# Reshaping a nanobody against a bacterial aspartic protease

The target was a bacterial clan AA aspartic protease: MITGQVTANREAVIELEIVSQNQKIERVEAVIDTGFNGYLTLPSDLVNRLNLQLAGNRRATLGDGNTVVMDVYLAKVIWHGQEREVIVLQAEGGPLIGMSLLYGNRVILTIVNGGDVTIDPIL

The starting nanobody, numbered sequentially along its chain, was: EVQLVESGGGLVQPGGSLTLSCAASGFTFSDSFMAWYRQAPGKKRELVAFIDDDGNTNYMDSVKGRFTISRDNAKNSVYLQMNSLRAEDTAVYYCAALILEPGPISWGQGTLVTVSS

Predicted structure:
């Protein structure tokens, strides 16, 4: 079970473990975004610090409906204690977790300040 | 349904060559990024090479100059030419499709490459 909290800023956050190319694990706070259908976004400073493998660029549709070209990277995360390959879109701001990473899980949000976030596998 | 079928694995001596093939179906192949991953016994799966939809490539450091990824959009296929093979290249090799809209990485079932004298 992955756990997190709803913050005073009304965001559901978890601590996500990301594996660098040299197998070092970095822990980052990421916001659950059910409006994002990908895996994960990371800002450029994290992408660079983790030395992620550049895969190219791709047109992406943002939450406001606009289409932008974003750099795409390949990475691994620790998800329920296991390594999982993910596609990372480079976007500035805080890291976002999308529906492709959440897929196969039950997500329960208690949406109050300090409320629990729980993520349990169901597949 | 996305399907990826690898072929071309086998037993080869050190210094030898193999060509892996991956036949793809169930998605718009020309719009996808394609990759080869490998997993050696007792090791974690690692990215070997990728090729984007424009044909730009990238490789892990240990295979640069020895391996070449290529694609044939008319045949919906991706290839991995492996030259100067070493014992450390022994692994199951997986074809992967990175279909960015929508969703998840799609995986083939893998093909075994054994480099042994």
């Amino acid at each position: 079970m992955i756990t997190g909290q709803v913050t005073a800023n009304r965001e559901a956050v978890i601590e996500l473990e990301i594996v660098s190319q040299n197998q070092k694990i970095e822990r980052v706070e990421a916001v659950i975004d059910t409006g994002f259908n990908g895996y994960l976004t990371l800002p450029s400073d994290l992408v660079n610090r983790l030395n992620l493998q550049l895969a190219g660029n791709r047109r992406a549709t943002l939450g406001d409906g606009n289409t932008v070209v974003m750099d795409v990277y390949l990475a691994k995360v620790i998800w329920h204690g296991q390594e999982r390959e993910v596609i990372v879109l480079q976007a500035e701001g805080g890291p976002l977790i999308g529906m492709s990473l959440l897929y196969g899980n039950r997500v329960i949000l208690t949406i109050v300040n300090g409320g629990d976030v729980t993520i349990d596998p169901i597949l | 349904e996305v399907q990826l079928v690898e072929s071309g694995g086998g037993l080869v001596q050190p210094g030898g060559s193999l060509t892996l093939s991956c036949a793809a179906s169930g998605f718009t192949f020309s719009d996808s990024f394609m990759a080869w991953y490998r997993q050696a016994p007792g090791k974690k799966r690692e990215l070997v090479a990728f090729i984007d939809d424009d044909g730009n490539t990238n490789y892990m450091d240990s295979v640069k100059g020895r391996f070449t990824i290529s694609r044939d959009n008319a045949k919906n296929s991706v290839y991995l030419q492996m030259n100067s093979l070493r014992a450390e290249d022994t692994a199951v090799y997986y074809c992967a499709a990175l279909i960015l809209e929508p969703g998840p990485i799609s995986w083939g079932q893998g093909t075994l490459v054994t480099v042994s004298s």

All structures and binding outcomes here were computed by a model, not measured.

## CDR3 near target Y39

The first variant carried the swap P104R in the binder's CDR3 loop, and predicted affinity rose sharply. The starting design had no reliable placement on the target, whereas this one settled with R104 just brushing target Y39 and I87. Such light contacts hardly explain the gain, so removing proline may have freed the backbone to fit. This variant became the reference, the best design so far and the base for further swaps.

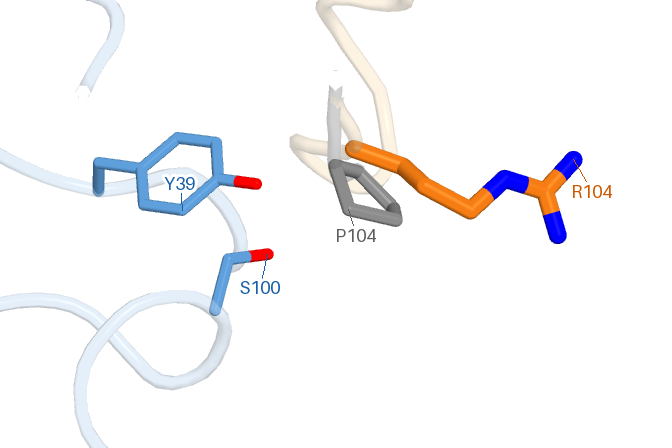
P104R beside target Y39 and S100, with the old side chain in gray, the new one in orange and target residues in blue. These views use one predicted model apiece and draw its polar contacts as dashes; a bond that most other predictions lack is treated as absent in the text.

## CDR1 and CDR2

F33L, in CDR1, was predicted to diminish binding. The phenylalanine had rested against target V72, while leucine only grazed target A55 and N57. Binder L98 gained packing against target I87, but apparently too little to make up for the ring. F33 stayed.

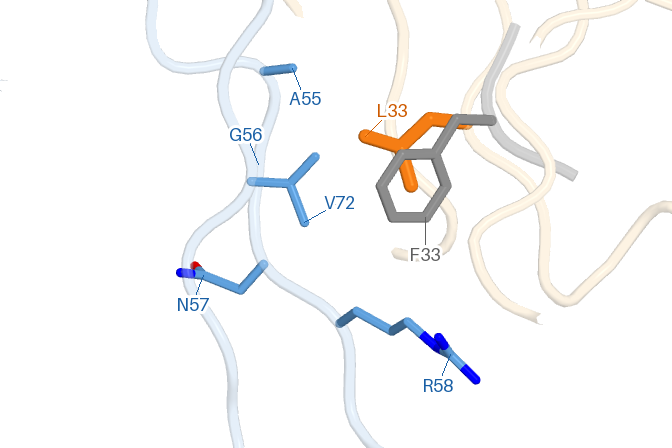
F33L with target A55, G56, N57, R58 and V72.

The CDR2 swap N56D was inferior to the reference by the score. It added a negative charge, but neither residue kept a steady hold on the target, so the contacts leave the loss unexplained.

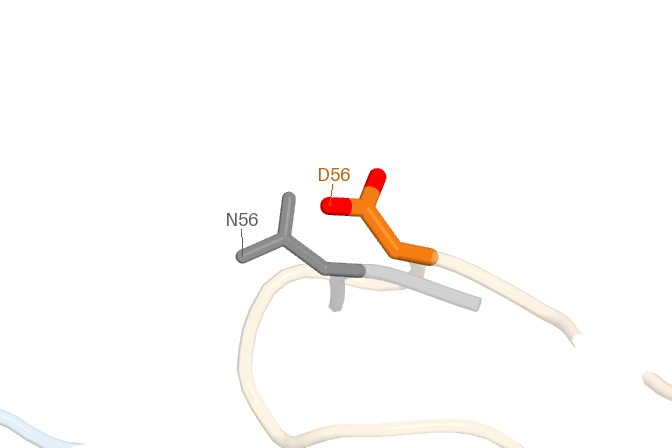
N56D, with no target residue near enough to draw.

## CDR3 around target I87, and the CDR2 flank

With N58S, L100I and I105V together, predicted affinity fell steeply, and the binder could no longer be placed with confidence. In the reference, L100 lay against target R58, V72 and I87. Binder I105 nestled among target Y39, E85, V86 and I87, its backbone hydrogen-bonding to Y39, while binder N58 only skimmed target Q53 and L54. Reshaping the well-packed side chains may have spoiled the fit, though no single swap could be blamed.

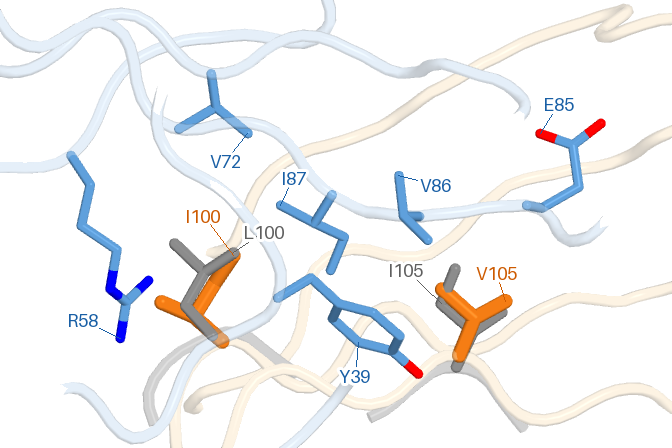
I105V and L100I among target Y39, R58, V72, E85, V86 and I87.

L100E alone was predicted to be strongly deleterious and left no dependable pose. Glutamate might seem a natural partner for target R58, but the leucine had also covered target V72 and I87. Burying a charge against those nonpolar side chains was probably too costly.

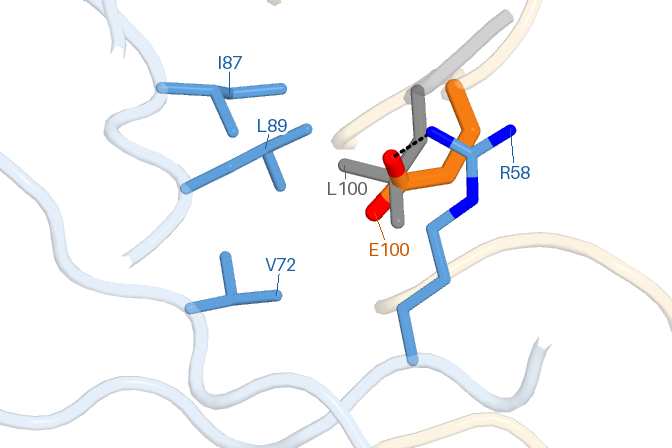
L100E with target R58, V72, I87 and L89.

The combination of D52E, D53S and I105R was expected to reduce affinity greatly. No convincing complex emerged. Binder D52 had made only glancing contact with target G56 and N57, and D53 had no steady partner. A long, charged arginine in the snug site of I105 was a plausible cause, but it was not tested separately.

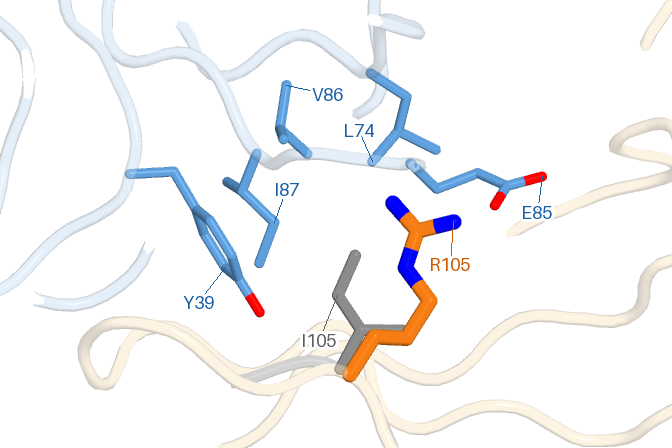
I105R laid onto the earlier design's pose, with target Y39, L74, E85, V86 and I87.

## The CDR3 turn and binder position 58

A variant with D52N, N58K and P102G was far inferior by the score and had no settled placement. Binder P102 had leaned on target N37, whereas the CDR2 residues had scarcely reached the target. Glycine may have loosened a turn that proline held in shape, although the other swaps could also have contributed.

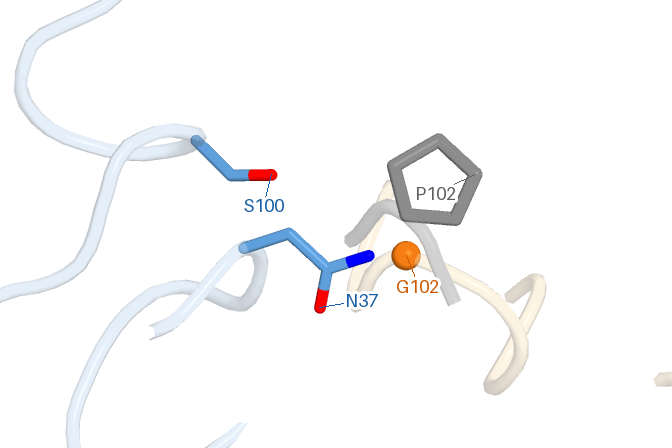
P102G near target N37 and S100.

Pairing D31I with P102H was predicted to diminish binding severely, and the pose again became uncertain. Binder D31 had no steady target contact to lose, which cast suspicion on removing the proline next to target N37. The paired swaps could not prove it.

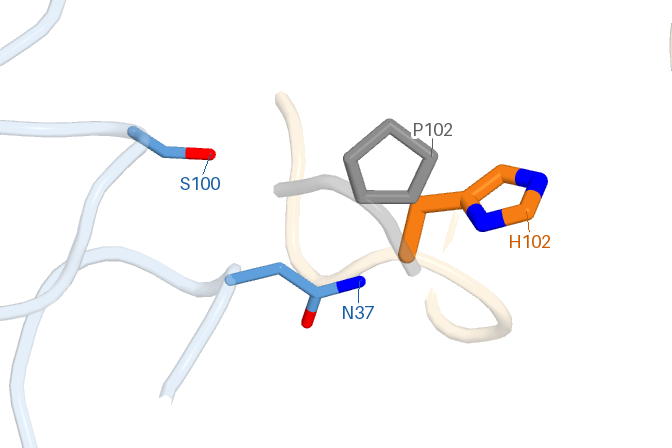
P102H near target N37 and S100.

For N58I on its own, predicted affinity fell a long way, and the model found no trustworthy pose. The asparagine's faint contacts with target Q53 and L54 do not account for so large an effect. The result was a caution about the earlier combinations too, since even a lightly engaged position could matter greatly. The reference still carried only P104R.

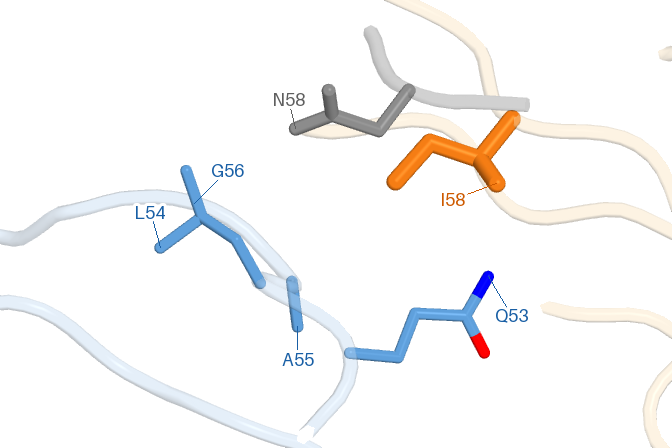
N58I alongside target Q53, L54, A55 and G56.

## The target's 37–39 loop and R58

Next came I99L, L100F and G103W, which together were predicted to boost binding. Binder G103 had offered only backbone hydrogen bonds, to target N37 and S100. Tryptophan kept the S100 bond, gave up the other, and spread its rings over target N37, G38, Y39, I87 and L89. Binder F100 packed against target R58 and I87 but lost V72, and position 99 still only brushed I87.

Nearby, binder L98 gained packing with target I87, while I105 stopped packing against target Y39. Covering bare surface with an aromatic side chain at 103 seemed the likeliest benefit, though it was not isolated. All three swaps entered the reference.

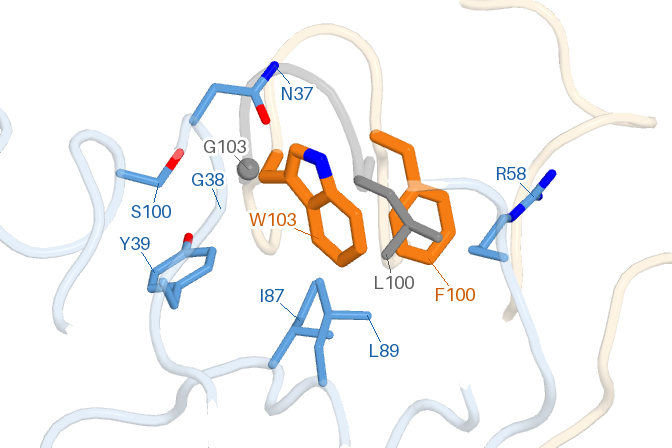
G103W and L100F with target N37, G38, Y39, R58, I87, L89 and S100.

S32Y, in CDR1, was expected to reduce affinity. Neither the serine nor the much larger tyrosine engaged the target steadily, so the contacts offered no reason. Serine was retained.

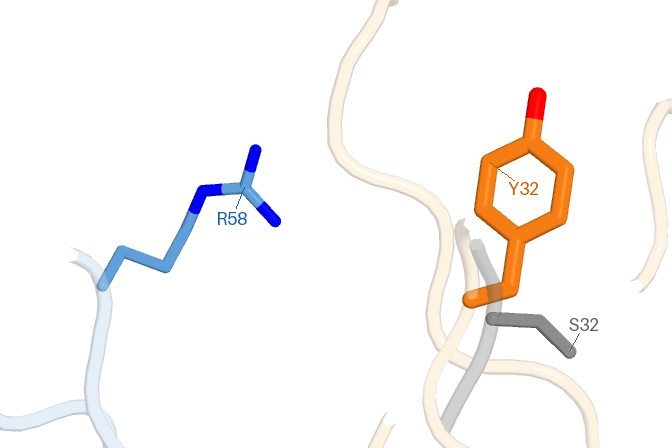
S32Y near target R58.

## The target's 85–87 strand and its neighbors

I105T was predicted to be highly deleterious, and the binder lost its well-defined placement. Isoleucine had packed along target E85, V86 and I87 while its backbone bonded to target Y39. Threonine is similarly branched but smaller and polar, and probably covered this strand poorly.

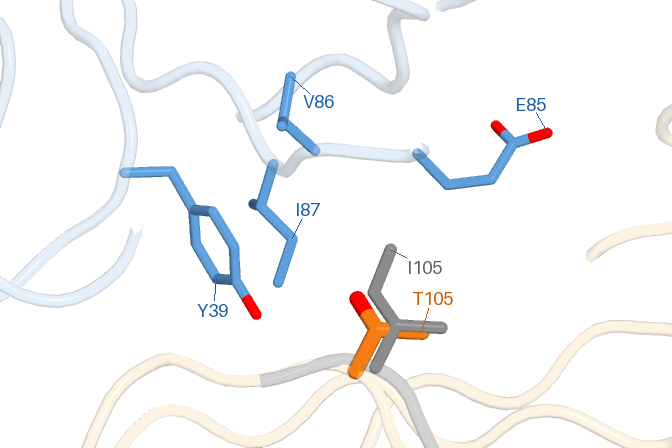
I105T with target Y39, E85, V86 and I87.

With D52N and L98I, predicted affinity rose. Binder N52 touched target A55 and G56 as lightly as the aspartate had, and I98 kept target I87 but lost L74. Packing also lapsed between binder F100 and target I87, and between binder W103 and target L89. These contacts do not explain the gain, although shedding a charge near the target's backbone might have helped. Both swaps were carried forward, including D52N, which had earlier been part of a losing combination.

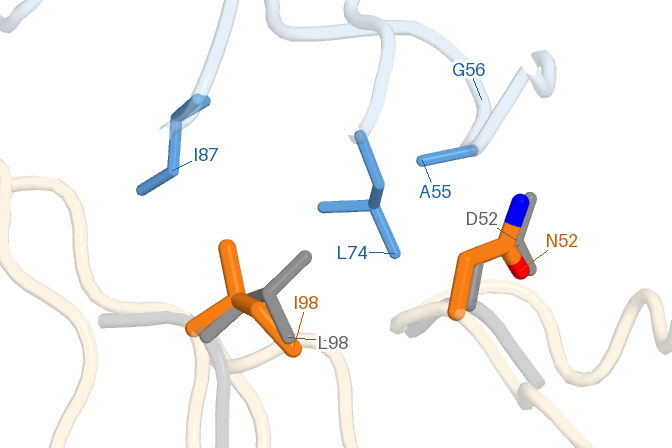
L98I and D52N with target A55, G56, L74 and I87.

I105L was inferior to this new reference by the score. Leucine preserved the backbone bond to target Y39 and the packing along target E85, V86 and I87. With the partners unchanged, the difference may have lain in how closely isoleucine's branching matched the surface.

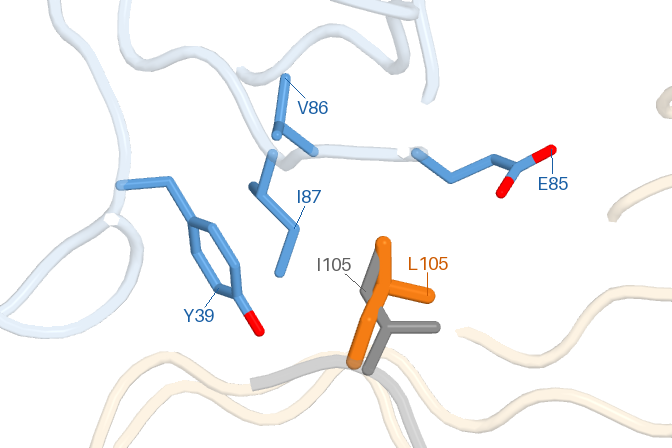
I105L against target Y39, E85, V86 and I87.

Combining N58Q, R104I and I105T was predicted to diminish binding sharply. Binder Q58 packed against target Q53 and hydrogen-bonded to it and to the backbone of target L54, while I104 merely grazed target Y39. Binder T105 kept its backbone bond to Y39 but lost its packing along the strand.

The binder's framework suffered too, as R45 lost a salt bridge to target E85 and L47 came away from target L74. Given its earlier result alone, I105T was the leading suspect, and the new hydrogen bonds did not rescue the variant.

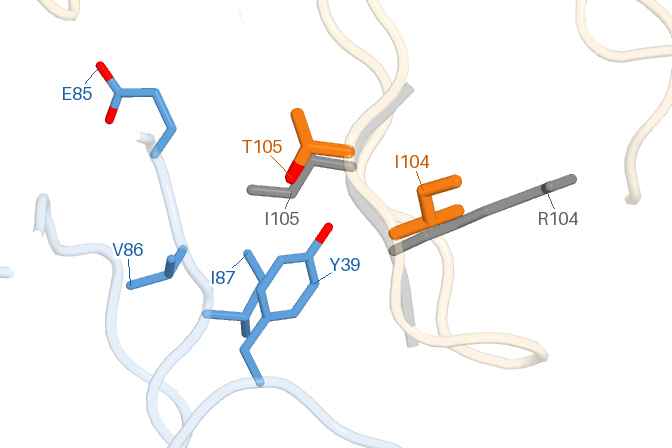
I105T and R104I with target Y39, E85, V86 and I87.

## The aromatic site beside target G38

W103Y was expected to enhance affinity. Tyrosine held on to target N37, G38, Y39 and I87, kept the backbone bond to target S100, and restored contact with target L89. Binder I98 also regained target L74, and F100 reached target V72. The smaller ring may have let the whole loop seat more closely. This variant became the reference.

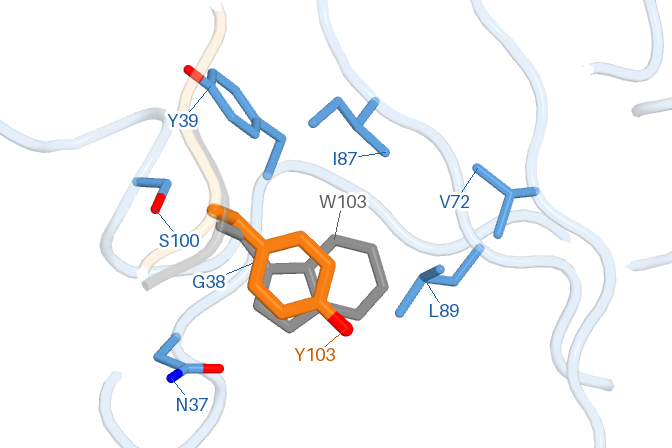
W103Y among target N37, G38, Y39, V72, I87, L89 and S100.

## CDR1 and CDR2 along target residues 53–58

Predicted affinity fell with D53Q. By this stage binder D53 formed a salt bridge with target R58, and neutral glutamine managed only a light touch on target N57 and R58. The backbone of binder D31 also lost its hydrogen bond to that arginine. The negative charge appeared to help hold the arginine in place, and D53 stayed.

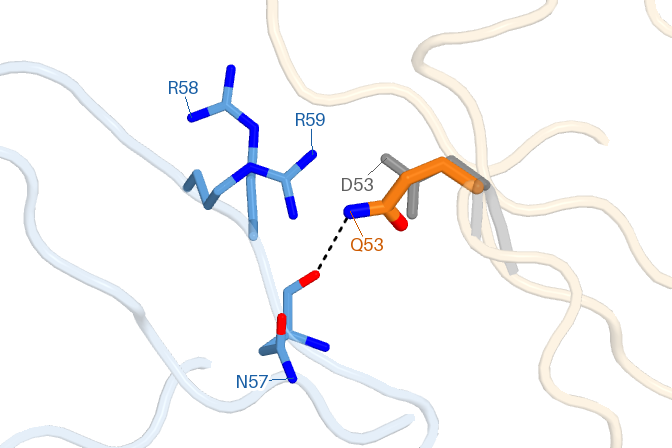
D53Q beside target N57, R58 and R59.

N58H was predicted to be roughly neutral. The pose shifted, and where asparagine had skimmed target Q53 and L54, histidine packed against target L74 and E85 and hydrogen-bonded to E85. Binder D31 gained packing and a salt bridge with target R58, and F33 traded target A55 for N57. However, binder Y37 and K44 lost their packing against target E85 and E83, respectively. Gains and losses seemed to cancel, and the reference was unchanged.

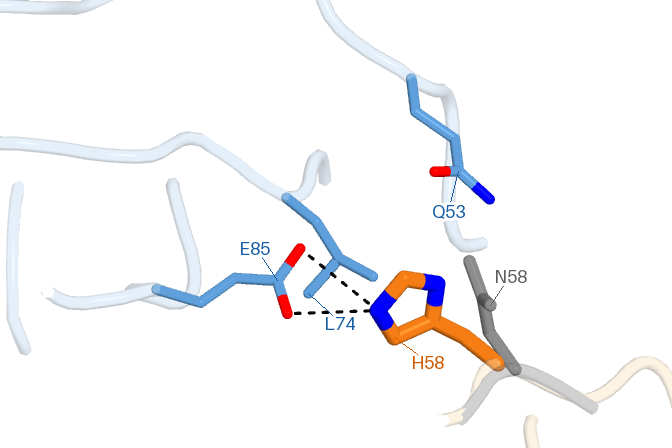
N58H with target Q53, L74 and E85, the old binder laid onto the new pose.

F33M was expected to reduce affinity. Methionine still lay against target A55, G56 and V72 but no longer against R58, and binder N52 lost a hydrogen bond to the backbone of target A55. As with leucine earlier, a nonpolar chain seemed an incomplete substitute for a flat ring.

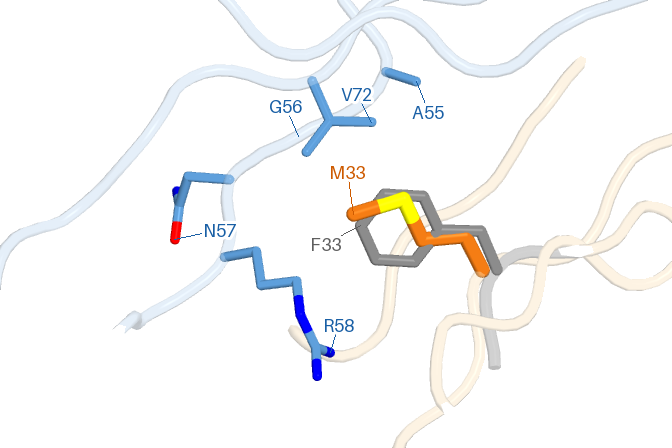
F33M with target A55, G56, N57, R58 and V72.

## The whole interface

The best design overall was the reference established by W103Y. It differed from the start by D52N, L98I, I99L, L100F, G103Y and P104R, was far superior by the score, and had a confidently modelled interface.

Its sequence was: EVQLVESGGGLVQPGGSLTLSCAASGFTFSDSFMAWYRQAPGKKRELVAFINDDGNTNYMDSVKGRFTISRDNAKNSVYLQMNSLRAEDTAVYYCAAILFEPYRISWGQGTLVTVSS

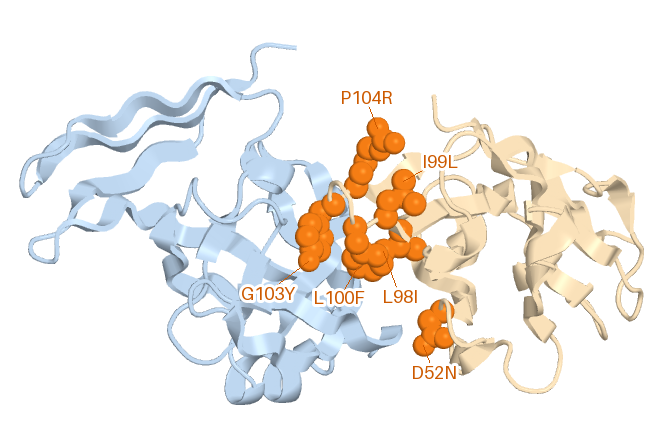
The final complex, with the target in pale blue, the binder in pale orange and side chains that differ from the start as orange spheres.

The predictions favored a CDR3 that covered target I87 and its surroundings with well-fitted nonpolar and aromatic side chains. Isoleucine was preferred at binder position 105, even over leucine. Position 103 did best with an aromatic ring against the target's 37–39 loop, tyrosine ahead of tryptophan. Binder I98 and F100 extended the packing to target L74, V72 and R58, though each arrived with other swaps. Arginine was strongly favored over proline at 104, while the case for keeping P102 rested only on combined swaps.

Around target R58, the predictions favored phenylalanine at binder position 33 and a negative charge at 53, supported by the backbone of D31. Binder F50 and N52 met target A55. The framework also carried part of the interface, with K44 and R45 forming salt bridges to target E83 and E85, and Y37 and W107 packing against E85.

The predictions argued against a smaller, polar side chain at binder position 105, a negative charge at 100, and losing the ring at 33 or the charge at 53. They also disfavored N58I, N56D and S32Y, so positions with little or no target contact could not be assumed free to change.